A glutamine on one helix of the target, the Tyr recombinase domain of the XerD-like tyrosine recombinase from Streptococcus agalactiae serotype Ia, met all three helices of a 79-residue minibinder. Nothing was tested at the bench: every structure and every effect on binding was computed.

Target sequence: QETEKITLAQTKSQIMDLSNFYQDTDYPSGRLIALLILSLGLTPAEIANLKKADFDTTFNILSIEKSQMKRILKLPEDLLPFLLESLEEDGDLVFEHNGKPYSRQWFFNQLTDFLNEKNEQQLTAQLLREQFILKQKENGKTMTELSRLLGLKTPITLERYYR

Starting binder: GMTIQEQLDWLAENEEKYTVAELVPLYQEVYAAARRLHARAGGAEAAELAAQLDYLRGFIPELQVLVAEEEADRRRAGQ

Computed backbone of the complex, before any changes:
Amino acid sequence: QETEKITLAQTKSQIMDLSNFYQDTDYPSGRLIALLILSLGLTPAEIANLKKADFDTTFNILSIEKSQMKRILKLPEDLLPFLLESLEEDGDLVFEHNGKPYSRQWFFNQLTDFLNEKNEQQLTAQLLREQFILKQKENGKTMTELSRLLGLKTPITLERYYR
Amino acid sequence: GMTIQEQLDWLAENEEKYTVAELVPLYQEVYAAARRLHARAGGAEAAELAAQLDYLRGFIPELQVLVAEEEADRRRAGQ
């Protein structure tokens, strides 16, 4: 049967120990992408458009505007060493290709190479973002607060985590 | 016509012309084409197509999450 389309699977995850993400890697771009998702809940599209000017390393915050909504995220200490290397490079974007963002495929490829290196082949950007969600819930964030951290206009897609 | 890889490369180069909701069905068409070719392929061609199918099985769901979030946001705005 050749009518098959890929459908979105909904899964429940438990909080994972991903401390090996901070060990040496041959794929530093993929690591930074993974850590931005895991630590800040960003989507690959948001990461593709991150400007260095969006970061304030004095107060350790990131300011993101999406659909005329602005949100402020605290930068965890564990992220800073890898982020600061990138911020010191030339260019306006954190990830810049000839003055432009990289494609969604490029981000997927970088992340996949890093995750394969770490033997986490089953992980995806979606699952890493779920790890962020689960950790924020464990830290006492309400569904509404978490929707704001993720830049969502409604918390309805978060309901499965708060049942 | 275009190979599967040429289609993927074209979509990557032209993605800014489409919303994510428009991209999903375009990638689904590439997936369906790759499945048809893989069913007939052997040797190195089959291996390349299998890798492209594995790629699309990972990539398309990442786009579908974004579509679901956009749809939820649109329903709130339409209230």

That glutamine was Gln105. Each mutant of the binder was built on, and compared with, the best design so far, called the incumbent.

## Mutant 1

The mutations p.Pro61Glu/p.Glu62Val lay in helix 3. Pro61 had rested on target Ile6, while Glu62 had touched target Ala125 and hydrogen-bonded to Thr124 and the Gln126 backbone. The mutant was expected to bind far more weakly than the starting design. It could not be placed reliably, so the cause stayed uncertain, although valine's side chain cannot supply those hydrogen bonds.

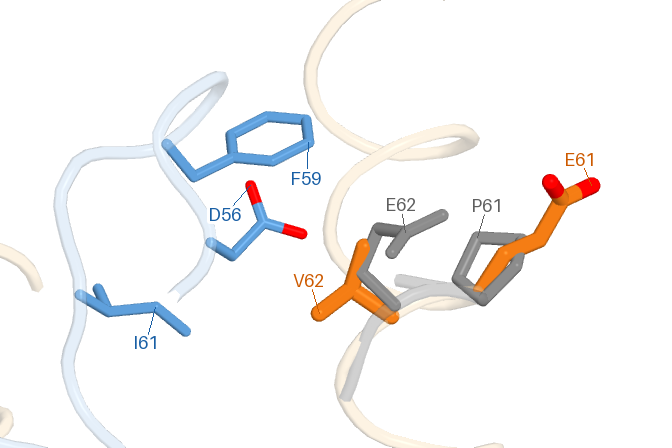
Mutations p.Pro61Glu/p.Glu62Val, with the old binder laid onto the new pose, old side chains gray, new ones orange, and target Asp56, Phe59 and Ile61 blue. In every panel, a dashed line is a polar contact in that particular model; a bond that most other predictions lack is treated as absent in the text.

## Mutant 2

Also in helix 3, p.Leu63Tyr/p.Arg76Tyr replaced a leucine grazing target Arg104 and an arginine hydrogen-bonded to the target's Lys153 backbone. Introducing the pair improved predicted binding, making this the incumbent. Tyr63 hydrogen-bonded to Arg104, and Tyr76 lay against target Lys153 and Thr154; either might have helped.

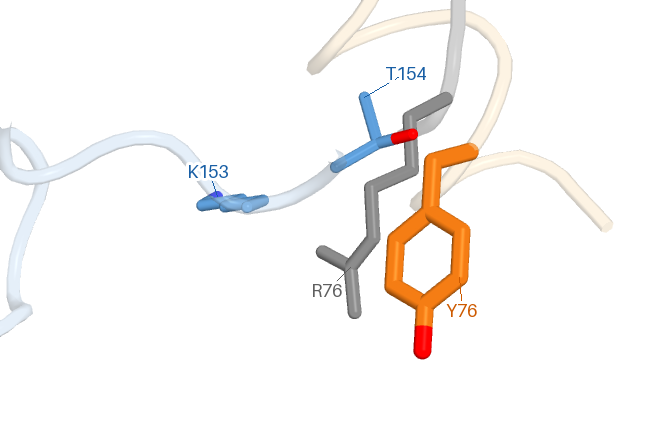
Mutation p.Arg76Tyr beside target Lys153 and Thr154.

## Mutant 3

In p.Glu15Trp/p.Arg57Ile, the helix 1 glutamate had formed a salt bridge with target Arg104, and the helix 3 arginine had leaned on target Ile6. The pair was predicted to be detrimental to binding and was dropped. Both replacements touched the same partners, but tryptophan probably could not compensate for the lost charge pairing.

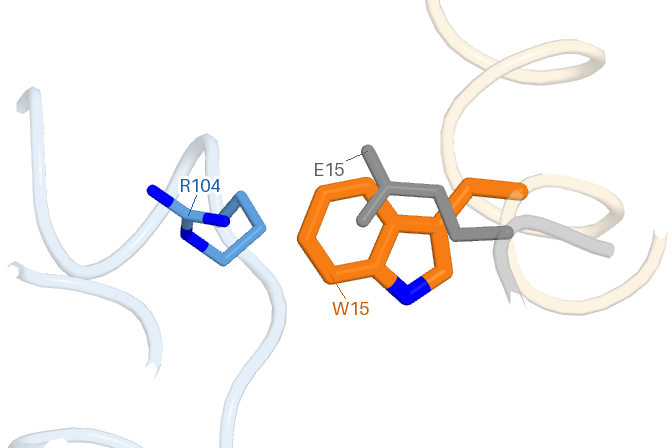
Mutation p.Glu15Trp beside target Arg104.

## Mutant 4

Before p.Arg35Tyr/p.Tyr76Asn, Arg35 in helix 2 had made a salt bridge with target Glu4, and Tyr76 had covered target Lys153 and Thr154. With both applied, modelled binding persisted about unchanged, and the incumbent stayed. Tyr35 spread over target Glu2, Thr3 and Glu4, while Asn76 kept only Thr154. Neither old side chain seemed essential.

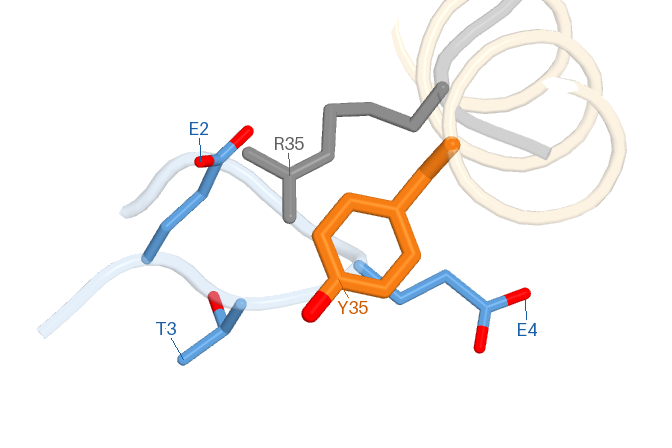
Mutation p.Arg35Tyr with target Glu2, Thr3 and Glu4.

## Mutant 5

The pair p.Gln28Tyr/p.Leu66Thr altered a helix 2 glutamine touching target Lys5 and Ile6, and a helix 3 leucine brushing target Thr43. Against the incumbent, it lost on predicted affinity. Tyr28 still met Ile6 but lacked glutamine's hydrogen bond to its backbone, and Thr66 made no lasting contact. Either loss could have mattered.

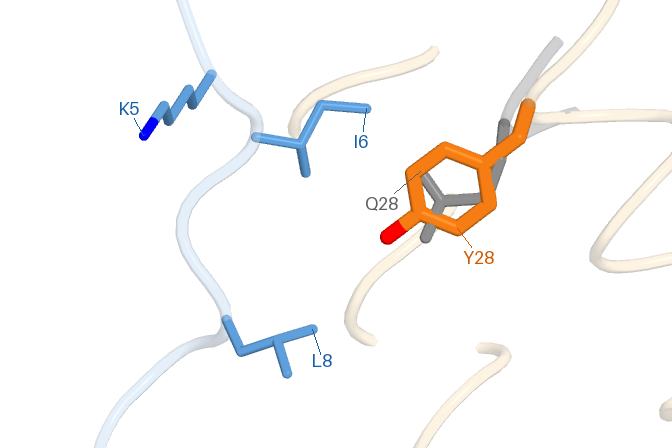
Mutation p.Gln28Tyr near target Lys5, Ile6 and Leu8.

## Mutant 6

Alone, p.Tyr76Glu exchanged the ring lying on target Lys153 and Thr154 for an acid. Binding was expected to be on par with the incumbent, which was retained. Glu76 only skimmed those residues, suggesting that aromatic packing there contributed little.

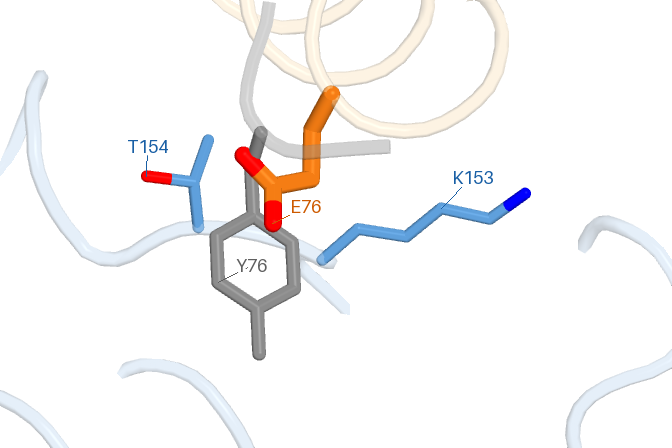
Mutation p.Tyr76Glu beside target Lys153 and Thr154.

## Mutant 7

Midway along helix 3, p.Glu62Tyr/p.Tyr63Leu replaced a glutamate by then resting on target Pro44 and the tyrosine hydrogen-bonded to target Arg104. Introducing them improved computed binding, and both were carried forward. The binder shifted, with Tyr62 against target Pro44, Phe108 and Ala125, and Leu63 against Arg104. A ring plausibly suited that nonpolar patch better than a carboxylate, though neither mutation was tried alone.

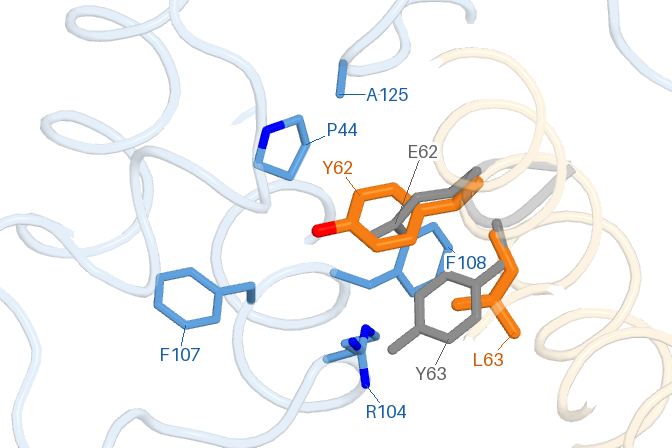
Mutations p.Glu62Tyr/p.Tyr63Leu among target Pro44, Arg104, Phe107, Phe108 and Ala125, with the old binder laid onto the new pose.

## Mutant 8

The mutation p.Leu56Val shortened a helix 3 residue that had no persistent target contact. It was predicted to be severely detrimental to binding and was discarded. Val56 grazed target Ile6, while binder Tyr55 lost its hydrogen bond to target Asn109. Direct contacts did not explain so large an effect; beta-branched valine may have disturbed the helix or the binder's internal packing.

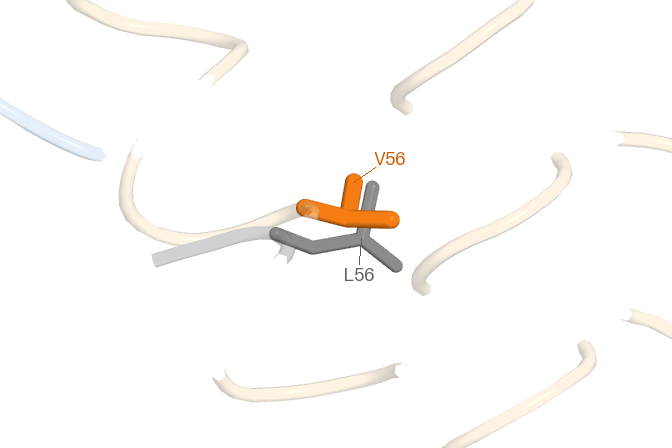
Mutation p.Leu56Val, with no target residue close enough to draw.

## Mutant 9

In helix 3, p.Val65Ala trimmed a side chain that scarcely reached target Gln126. When it was applied, modelled binding held about level, and the incumbent remained. Ala65 touched Gln126 just as lightly, so there was presumably little packing to lose.

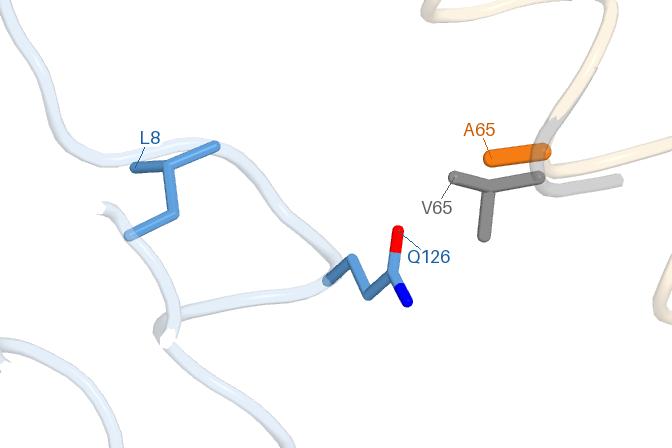
Mutation p.Val65Ala near target Leu8 and Gln126.

## Mutant 10

Before p.Tyr27His/p.Ala77Trp, Tyr27 in helix 2 had packed against and hydrogen-bonded to target Gln105, while Ala77, late in helix 3, had brushed target Lys153. The mutant lost to the incumbent on computed affinity. Trp77 lay on target Ser67 and Lys153, but His27 hardly reached Gln105, a loss that probably outweighed the peripheral gain.

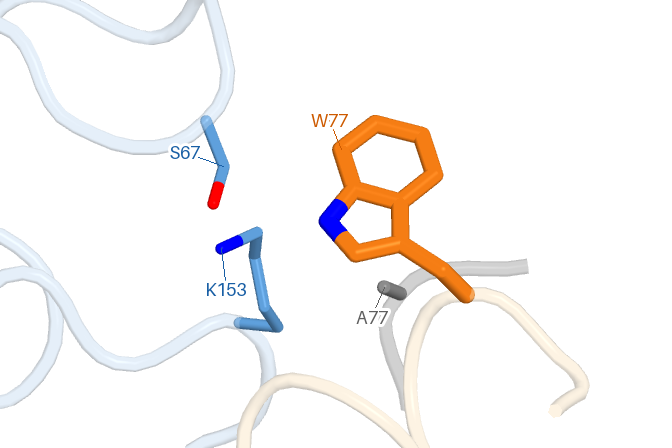
Mutation p.Ala77Trp with target Ser67 and Lys153.

## Mutant 11

The pair p.Leu23Asp/p.Tyr55Leu changed a helix 2 leucine grazing target Arg104 and a helix 3 tyrosine spanning target Gln105, Phe108 and Asn109, with hydrogen bonds to both polar residues. Weaker binding was expected, so the incumbent stood. Asp23 gained a salt bridge to Arg104, but Leu55 merely skimmed Phe108 and Asn109, suggesting that the ring was missed.

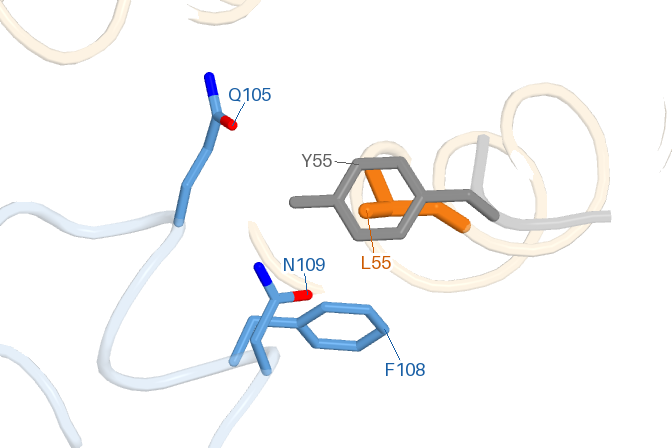
Mutation p.Tyr55Leu beside target Gln105, Phe108 and Asn109.

## Mutant 12

In p.Arg35Glu/p.Phe59Tyr, the arginine no longer had a regular target partner, whereas Phe59 in helix 3 had nestled among target Arg104, Gln105 and Phe108. Introducing them brought a steep decline in predicted binding, and neither was kept. Tyr59 left Arg104 and hydrogen-bonded to the Gln105 backbone, while the pose shifted and binder helix 1 lost contacts. Accommodating the hydroxyl may have displaced the binder.

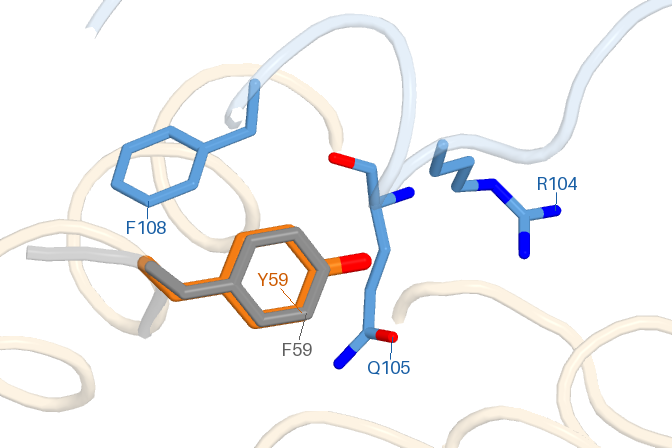
Mutation p.Phe59Tyr among target Arg104, Gln105 and Phe108.

## Mutant 13

With p.Tyr55Phe/p.Tyr76Glu, the binder exchanged one tyrosine hydrogen-bonded to target Gln105 and Asn109, and another lying on target Lys153 and Thr154. The pair was predicted to benefit binding and became the incumbent. Phe55 kept the packing against target Gln105, Phe108 and Asn109, implying that the ring mattered more than its hydroxyl. Glu76 touched target Leu152 and hydrogen-bonded with Lys153. It had been neutral alone, but in an earlier pose, so credit remained unresolved.

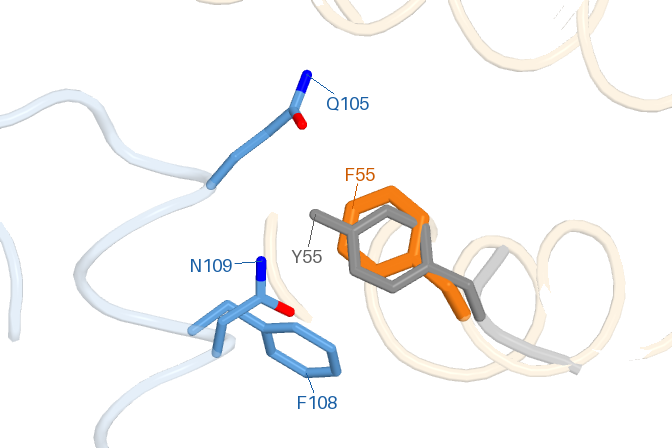
Mutation p.Tyr55Phe beside target Gln105, Phe108 and Asn109.

## Mutant 14

The helix 3 pair p.Phe59Leu/p.Glu69Gln replaced the ring against target Arg104, Gln105 and Phe108, and an acid that touched target Thr43 and paired with Arg129. When it was applied, modelled binding weakened sharply, and the incumbent stayed. Leu59 no longer reached Arg104, and Gln69 kept Thr43 without the salt bridge. Both losses plausibly contributed.

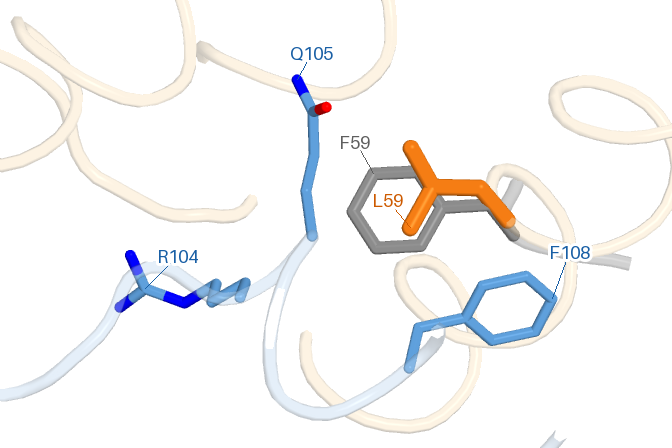
Mutation p.Phe59Leu among target Arg104, Gln105 and Phe108.

## Mutant 15

In helix 1, p.Leu11His/p.Glu15Trp altered a leucine brushing target Gln105 and the glutamate holding target Arg104 by both side chain and backbone. Against the incumbent, the mutant lost heavily on predicted affinity. His11 stayed marginal, while Trp15 stretched along target Pro101 to Arg104. As in mutant 3, packing apparently could not replace the salt bridge.

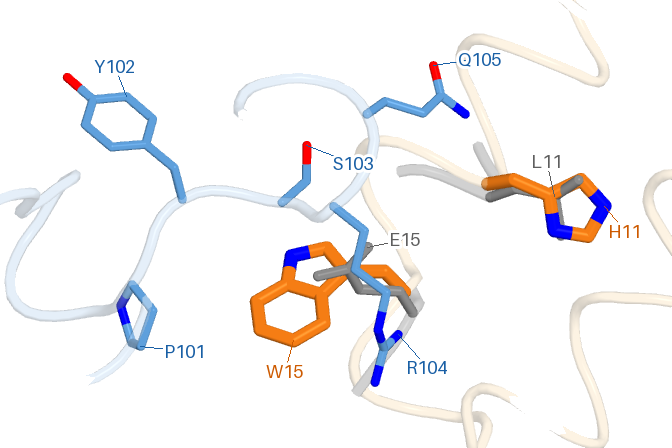
Mutations p.Leu11His/p.Glu15Trp along target Pro101, Tyr102, Ser103, Arg104 and Gln105.

## Mutant 16

The mutation p.Ala77Ser added a hydroxyl where alanine had lightly touched target Ser67. Binding was expected roughly to match the incumbent's, and alanine was retained. Ser77 hydrogen-bonded to Ser67, but at the rim such a bond probably offered little over one to water.

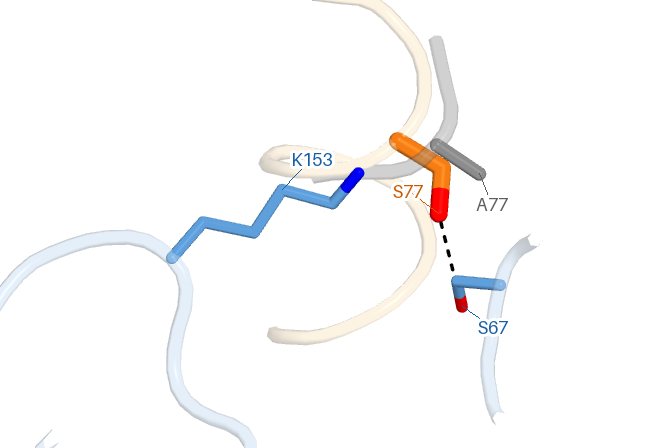
Mutation p.Ala77Ser with target Ser67 and Lys153.

## Mutant 17

The pair p.Phe59His/p.Val65Asn put polar groups where Phe59 had met target Arg104, Gln105 and Phe108, and Val65 had met target Gln126. Introducing it caused a large fall in computed binding, and it was rejected. No dependable pose emerged to explain this, though lost nonpolar packing at position 59 was a reasonable suspect.

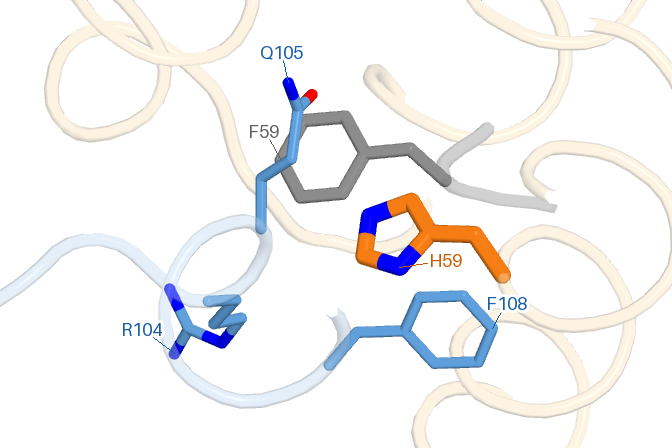
Mutation p.Phe59His with target Arg104, Gln105 and Phe108.

## Mutant 18

In helix 3, p.Leu66Glu replaced a leucine resting on target Pro44. It was predicted to be slightly beneficial for binding and was kept. Glu66 formed a salt bridge with target Arg104, joining binder Glu15. The surrendered packing and the cost of desolvating a charge may have limited the gain.

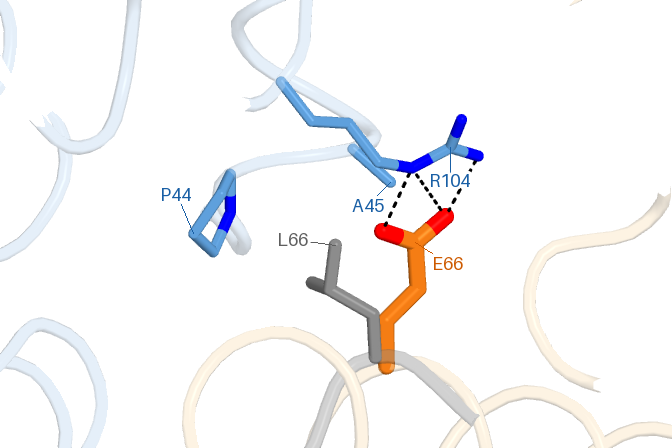
Mutation p.Leu66Glu near target Pro44, Ala45 and Arg104.

## What the predictions favored

Mutant 18 was the best overall, with far better predicted binding than the start, from which it differed by p.Tyr55Phe/p.Glu62Tyr/p.Leu66Glu/p.Arg76Glu.

Final binder: GMTIQEQLDWLAENEEKYTVAELVPLYQEVYAAARRLHARAGGAEAAELAAQLDFLRGFIPYLQVEVAEEEADRREAGQ

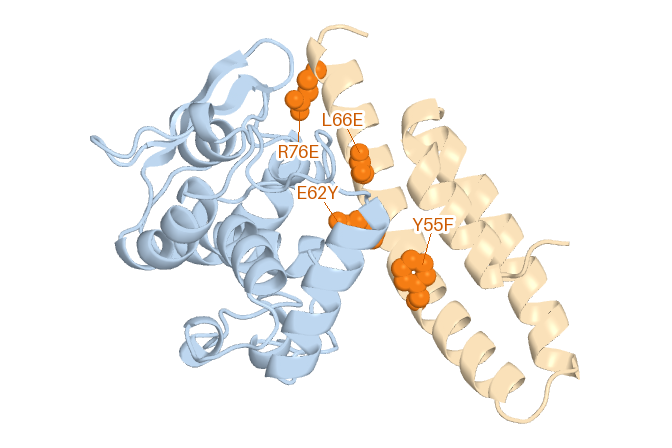
The final complex, with the target pale blue, the binder pale orange and side chains differing from the start as orange spheres.

The predictions favored an aromatic center around target Gln105 and Phe108, supplied by binder Phe55, Phe59 and Tyr62, with binder Tyr27 hydrogen-bonding to the glutamine. Around it they favored acids facing the target's basic residues: binder Glu15 and Glu66 for Arg104, Glu69 for Arg129, and Asp73 for Lys66. Binder positions 76 and 77 were more tolerant, and position 65 accepted alanine.

They disfavored valine for binder Leu56, despite its lack of steady target contact. On the less certain evidence of paired mutations, they also disfavored tyrosine, leucine or histidine at binder position 59, leucine at 55, histidine at 27 and tryptophan at 15, as well as p.Pro61Glu/p.Glu62Val and p.Gln28Tyr/p.Leu66Thr. Extra contacts at the rim did not appear to repay losses at the center.